# Editing an antibody Fv against a helix-turn-helix domain-containing protein

Target, a helix-turn-helix domain-containing protein from Actinomycetes: MSTQVAEMWIPTTETFAARLALIRWRMGWNMKEAALACGFPQQVWRGWELHNRSPRHFAEIAQQISERTGVDDYWIMTGKQNAPRPDGPEGIHDGVRPKGFEPPTF

Starting Fv, numbered sequentially along each chain: VH: QVQLVQSGAEVKKPGSSVKVSCKASGGSFSIYYISWVRQAPGQGLEWMGGILPVVGKANYAQKFQGRVTITADESTSTAYMELSSLRSEDTAVYYCARLERYPSRRSLFKSGVLGIWGQGTTVTVSS VL: QSALTQPASVSASPGQSITISCTGTSSDIGRYGSISWYQQHPGKAPKLLIFDVDQRLSGVSHRFSGSKSGNTASLTISGLQAEDEADYYCASSQLKGRFVFGTGTKVTVL

Modelled complex:
């Protein structure tokens, strides 16, 4: 929700760069560590965070960051919360056990 | 199926060090946090620290900072915990465990849990 | 640093219900905490039962349920059976990949 107190600086998650910085804070990573953990070249990650570059194949990149960090991929892409997904299979979505469902795409 | 298999029991003298291994098989290793948890006889579980192998960065509980070193070798899918300056109070079963993440109904962040455990390694420190 | 506080022991007869409390700070349980519950039989590694306060892991009996109110999480075992005699631990997932365990509760089936 935007605020009407425009005279006060308020942190925002409106950019992909800002969301990545928050993820790094939560995980305790610097940019090199985040890139390694998420499986990207450091210079690519720095481009996203420092130069606010938009990734190509954004959904795939967001999904990979989500898998490595546990942060919701829709929020990574958009800064918005999606409606809760239907809870199909119980238990673990990560690891080696069989997975029965993919999230719906709309 | 992912399994964590730990090295065998150790008997150590006070002042020495011990290095326990934790080998992952049946799945990915490098992108999952591996934690170390100990349990002294008749006592509770105590988180010691953990590592994300692909990054090679460990974190430690304050109690163990300076005495414990946690490392990982991606080529062998093995994590290690080394505890130095052993004392009789370090007699315990040492477990490794892998972090699993599950969807949360309360948060945008998946719930982190220790879902897969090694069998434990008994370390006995006797004078 | 501080372990989450659990009662040292709880006992009841078969068929009864028990509740194990787990108390911490608002960051452990209230605002930031992601609480999970583990069962440990003697000589065995701990086994995950419940995650995200109240979600049972697949294959865990519906006799186990979890809840949270304020800075206290609770595990309830209904229809107590002999096999439930074990130690139970809560744990809080912390920022930066850290964990903290509760002090543990021994459940005795009379």
């Amino acid at each position: 929700m935007s605020t009407q107190v425009a005279e006060m600086w308020i942190p925002t998650t409106e950019t992909f760069a800002a969301r990545l910085a928050l993820i790094r804070w939560r995980m305790g990573w610097n940019m090199k560590e985040a890139a390694l953990a998420c499986g990207f070249p450091q210079q690519v990650w720095r481009g996203w965070e420092l130069h606010n570059r938009s990734p190509r194949h954004f959904a795939e990149i967001a999904q990979q960051i989500s898998e490595r960090t546990g942060v919701d991929d829709y929020w990574i892409m958009t800064g918005k919360q999606n409606a809760p997904r239907p809870d199909g299979p119980e238990g673990i979505h990560d690891g080696v056990r069989p997975k029965g469902f993919e999230p719906p795409t709309f | 199926q992912v399994q964590l298999v730990q090295s065998g029991a150790e008997v150590k003298k006070p002042g020495s060090s011990v290095k326990v291994s934790c080998k992952a098989s049946g799945g990915s290793f490098s992108i999952y946090y591996i934690s170390w948890v100990r349990q002294a006889p008749g006592q509770g579980l105590e988180w010691m620290g953990g590592i994300l192998p692909v990054v090679g960065k460990a974190n430690y509980a304050q109690k163990f900072q300076g005495r414990v070193t946690i490392t990982a070798d991606e080529s062998t899918s093995t994590a290690y915990m080394e505890l130095s300056s052993l004392r009789s109070e370090d007699t315990a079963v040492y477990y490794c465990a892998r972090l699993e993440r599950y969807p949360s109904r309360r948060s945008l962040f998946k719930s982190g849990v220790l879902g897969i455990w090694g069998q434990g390694t008994t370390v006995t420190v006797s004078s | 640093q501080s372990a989450l506080t659990q009662p040292a022991s709880v006992s009841a007869s078969p068929g009864q219900s028990i509740t194990i409390s787990c108390t911490g700070t608002s960051s452990d349980i209230g605002r930031y905490g992601s609480i999970s519950w583990y069962q440990q039989h003697p000589g065995k590694a701990p086994k995950l039962l419940i995650f995200d306060v109240d979600q049972r892991l697949s294959g865990v009996s519906h006799r186990f349920s979890g809840s949270k109110s304020g800075n206290t999480a609770s595990l309830t075992i209904s229809g107590l059976q002999a096999e439930d005699e074990a130690d139970y631990y809560c744990a809080s997932s912390q920022l930066k990949g850290r964990f903290v365990f509760g002090t543990g509760t021994k459940v005795t089936v009379l």

Every structure and outcome here came from computer prediction, and no binding was measured.

## Heavy L52T

Heavy L52, in CDR-H2, rested against target W29 and was changed to threonine. Computed binding went down, so the starting design stayed.

T52 made no stable target contact, and the Fv adopted a different pose. The shorter, more polar side chain probably could not replace leucine's hydrophobic reach.

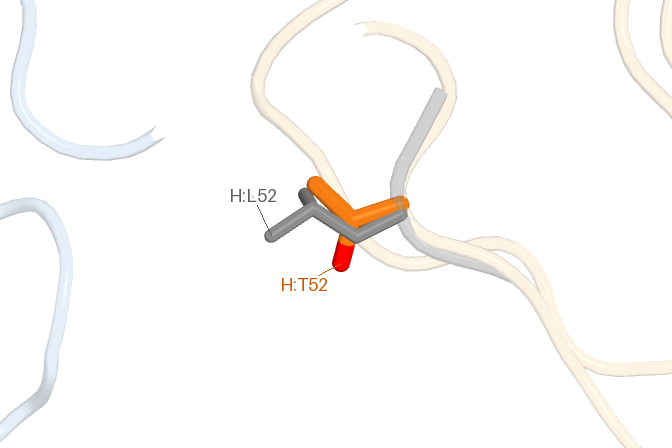
Heavy L52T, with the old side chain in gray overlaid on the new pose in orange; target residues, otherwise blue, are too distant to appear. Only one of the repeated predictions is pictured each time, with dashes for its possible hydrogen bonds; the description keeps to bonds found in a majority of the models.

## Heavy I31E+Y102W+F109K

This mutant combined three heavy-chain edits. I31 in CDR-H1 lay against target R68; in CDR-H3, Y102 had no regular partner, while F109 touched target R26 and V71. The combination was predicted to be severely damaging and was dropped.

Its position on the target was too uncertain to assign contacts. Replacing two hydrophobic contact residues with charged ones was a plausible cause, but no single edit could be blamed.

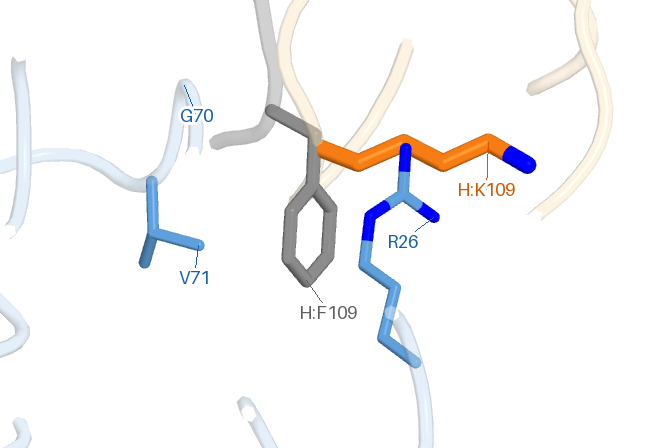
Heavy F109K, superimposed on the earlier design's pose, with target R26, G70 and V71.

## Heavy L108D

Aspartate replaced heavy L108 in CDR-H3, which packed against target D72, W75 and Q81 and shared a backbone hydrogen bond with D72. The edit was predicted to be tolerated, with no clear gain, and was not kept.

D108 retained the backbone bond and the packing with D72 and Q81. It lost W75 and brought a negative charge near D72, but added a hydrogen bond to the target's N82 backbone. These effects may have cancelled out.

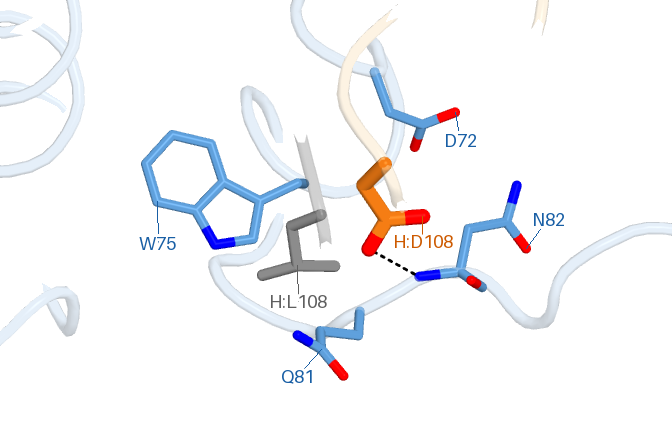
Heavy L108D with target D72, W75, Q81 and N82.

## Heavy L52V

Heavy L52, the neighbour of target W29, was next exchanged for valine. This mutant scored below the starting design, and leucine remained.

V52 had no lasting contact, and heavy Y33 lost its hydrogen bond to W29. Valine is nonpolar, so polarity alone could not explain both results at this position. Valine and threonine are both short and β-branched, which suggested that leucine's length and shape mattered.

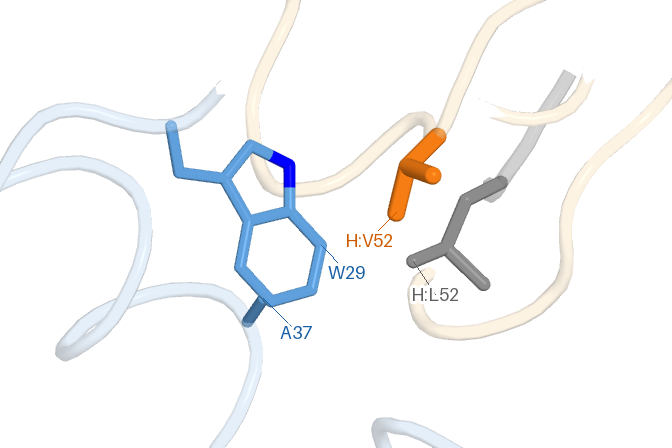
Heavy L52V with target W29 and A37.

## Light S93E

Light S93 in CDR-L3, which had no consistent target contact, became glutamate. The edit was predicted to boost binding, making this the best design so far.

E93 only grazed target R26. As the pose shifted, heavy L52 gained contact with target A37, while heavy R101 left target T69. Attraction between glutamate and the positive R26 may have helped, although no salt bridge appeared.

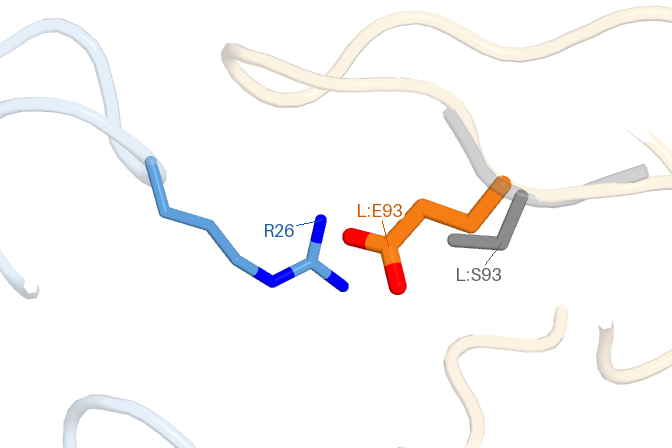
Light S93E with target R26, the old binder overlaid on the new pose.

## Heavy V54D

On the design carrying light E93, aspartate replaced heavy V54, a CDR-H2 residue that brushed target L36 and A37. Computed binding went down sharply, and the edit was discarded.

D54 made only glancing contact with those residues and target R68. The likely cost was holding a charge beside a nonpolar patch, where it could lose water without gaining a salt bridge.

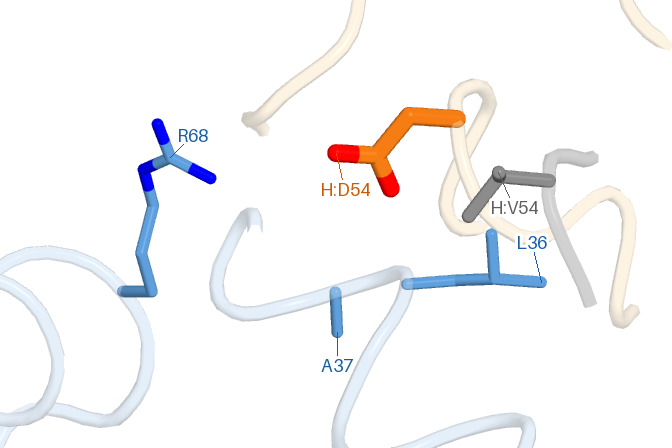
Heavy V54D with target L36, A37 and R68.

## Light L57N

Light L57 in CDR-L2 had no firm contact with the target and was changed to asparagine. The mutant scored about level with the best design so far and was set aside.

N57 found no partner either, which probably explained why the added polarity mattered little.

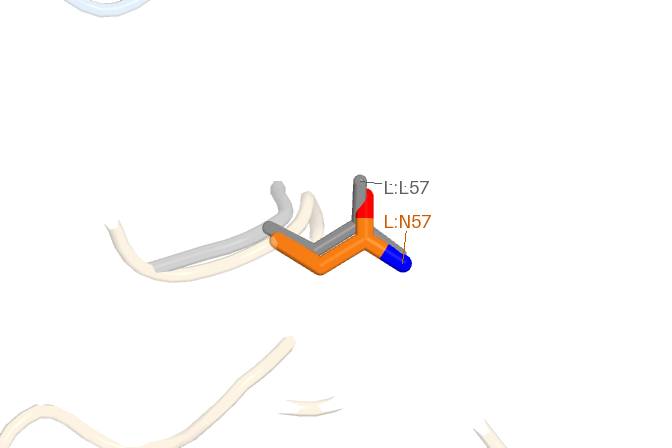
Light L57N, the old binder overlaid on the new pose, with no target residue near enough to draw.

## Light F51R

Arginine replaced light F51, a framework residue without a stable target contact. Computed binding was essentially unchanged, so phenylalanine stayed.

R51 did not engage the target. Elsewhere, heavy R101 regained target T69 while heavy L108 stopped packing against target D72, possibly an even trade.

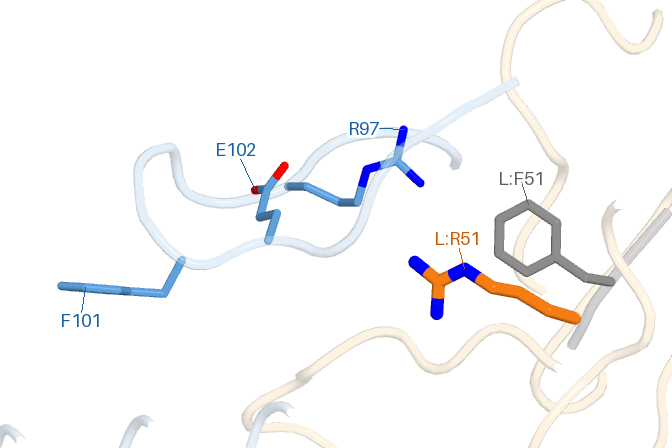
Light F51R with target R97, F101 and E102.

## Light S58R

Light S58 in CDR-L2, also lacking a regular target partner, became arginine. The edit was predicted to be neutral and was not carried forward.

R58 formed a salt bridge with target E102. An exposed ion pair often barely repays the cost of displacing water and ordering side chains, which may have been the case here.

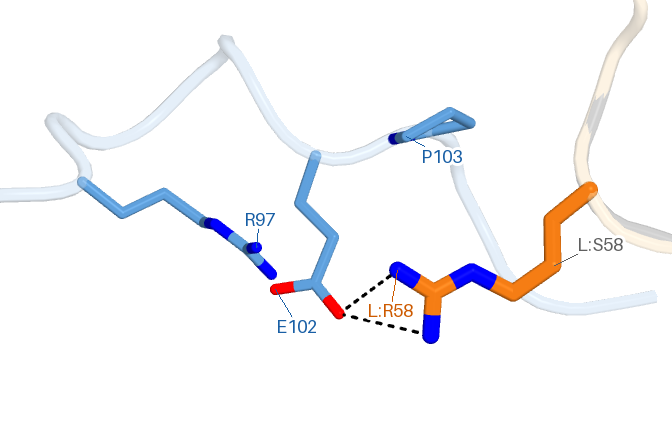
Light S58R with target R97, E102 and P103, the old binder overlaid on the new pose.

## Heavy K110S

Heavy K110 in CDR-H3 leaned on target G70, and their backbones shared a hydrogen bond. With serine there, the mutant outperformed the best design so far in silico and took its place.

S110 kept the backbone bond without the packing. Heavy R101 recovered its contact with target T69, while light K96 lost target M27. A small side chain may have let the loop settle more comfortably around G70.

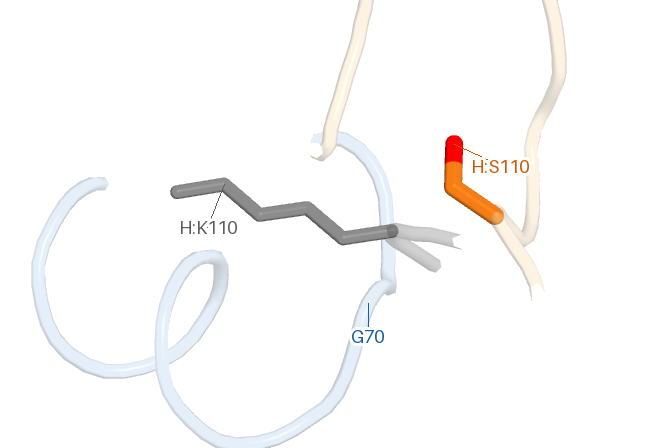
Heavy K110S with target G70, the old binder overlaid on the new pose.

## Heavy Y33F + heavy L108I + light Q55K

These edits were made on the design carrying light E93 and heavy S110. There, heavy Y33 in CDR-H1 packed against and hydrogen-bonded to target W29. Heavy L108 touched target W75 and Q81 and bonded to the D72 backbone, while light Q55 in CDR-L2 lay against target H93. Together the edits were predicted to be advantageous, and all three entered the best design so far.

F33 and K55 had no persistent contacts, while I108 kept the D72 bond and W75 packing. The gains lay elsewhere in CDR-H3: heavy R105 formed a salt bridge with target D72 and packed against Y74, and heavy R106 made a backbone hydrogen bond to target Q81. A repositioned loop may have outweighed the losses, but the edits' separate contributions were unknown.

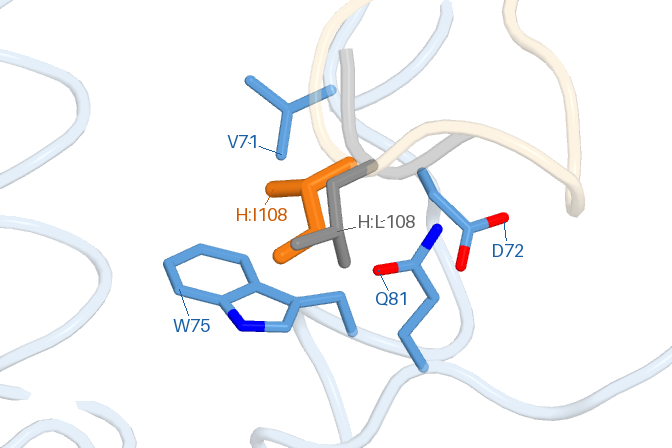
Heavy L108I with target V71, D72, W75 and Q81.

## Heavy I116P

Heavy I116 in CDR-H3 made no sustained target contact and was changed to proline. The edit was predicted to diminish binding and was rejected.

P116 likewise had no partner, but other contacts moved. Heavy R101 lost its hydrogen bonds to the target's R68 and T69 backbones and approached the like-charged R26, and heavy P103 lost target S66. Heavy L52 and F109 gained packing against target W29 and L22, respectively. Proline's constrained backbone probably disturbed the loop from a distance.

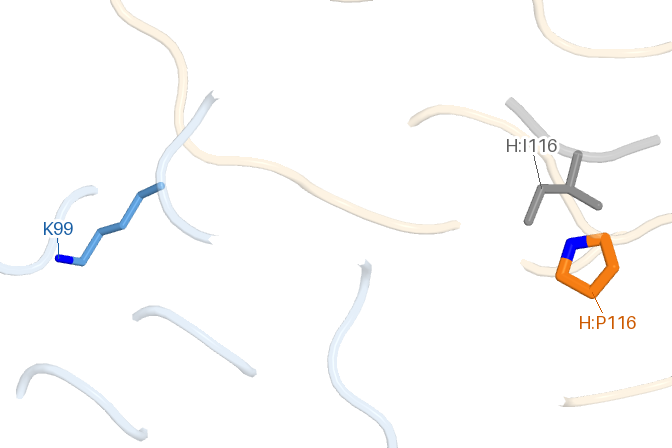
Heavy I116P with target K99.

## Heavy S110K

Heavy S110, whose only contact was the backbone bond with target G70, was returned to lysine. The mutant scored far below the best design so far, so serine was retained.

K110 kept that bond and again packed against G70, but heavy R101 lost its bonds to target R68 and T69 and moved near R26. Heavy L52 traded target A37 for W29, and heavy F109 gained target V71. The recurring R101 change suggested that lysine's bulk or charge displaced the loop.

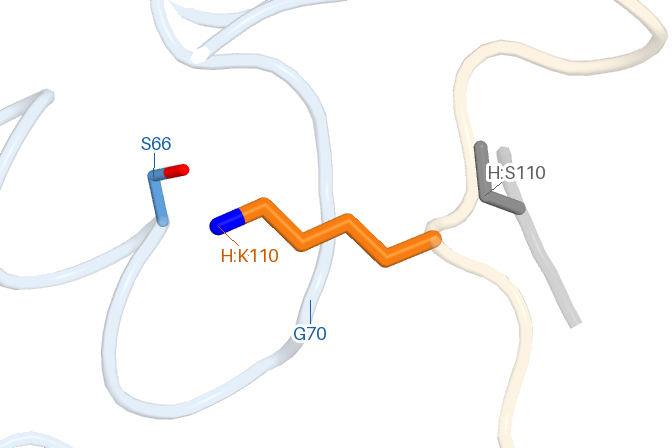
Heavy S110K with target S66 and G70.

## Light F51Y

Light F51, which by now lightly touched target V96, became tyrosine. Computed binding held roughly steady, and the edit was not adopted.

Y51 skimmed target H93 instead. As with arginine, this position seemed too peripheral to matter much.

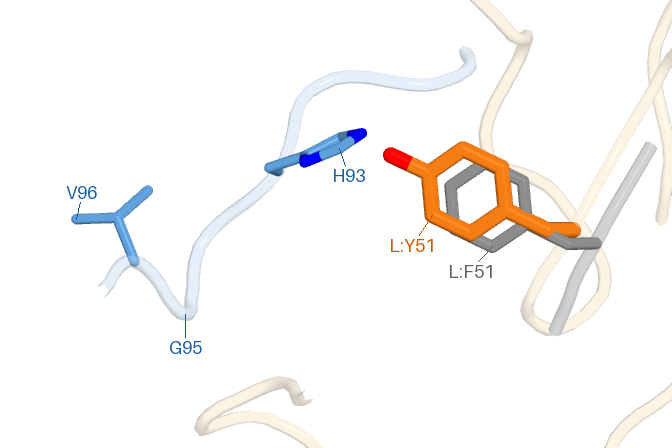
Light F51Y with target H93, G95 and V96.

## Heavy Y33F+L108I+K110S with light Q55K+S93E

The best design overall carried these five edits: VH: QVQLVQSGAEVKKPGSSVKVSCKASGGSFSIYFISWVRQAPGQGLEWMGGILPVVGKANYAQKFQGRVTITADESTSTAYMELSSLRSEDTAVYYCARLERYPSRRSIFSSGVLGIWGQGTTVTVSS VL: QSALTQPASVSASPGQSITISCTGTSSDIGRYGSISWYQQHPGKAPKLLIFDVDKRLSGVSHRFSGSKSGNTASLTISGLQAEDEADYYCASEQLKGRFVFGTGTKVTVL

Its computed binding was far above that of the starting design, and its interface was predicted with confidence.

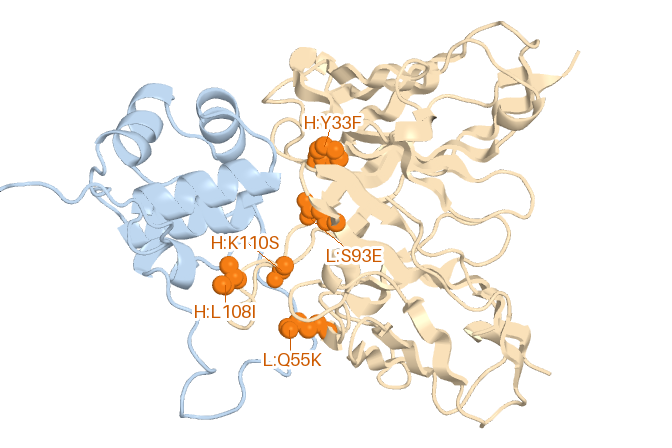
The whole final complex, with the target in pale blue, the binder in pale orange and side chains that differ from the start as orange spheres.

## What this target wants from a binder

The predictions favored a heavy CDR-H3 lying along target S66 to W75. Heavy R101 hydrogen-bonded to the R68 and T69 backbones, heavy R105 paired with the acidic D72 and D73, and heavy I108 and S110 made backbone bonds with D72 and G70. Small serine was preferred to lysine at heavy 110, whereas heavy 108 was more permissive.

Around that loop, the favored design used hydrophobic side chains: heavy I31 against target R68, heavy L52 and V55 around target A37, and heavy F109 and light L95 against target R26. Heavy K57 supplied a positive partner for target E33, and light K96 bonded to the target's W25 and R26 backbones. Glutamate was favored over serine at light 93, near R26.

The predictions argued against short, β-branched residues at heavy 52, aspartate at heavy 54, proline at heavy 116 and the combination heavy I31E+Y102W+F109K. Edits at light 51, 57 and 58 made little difference to computed binding, even when one added a salt bridge.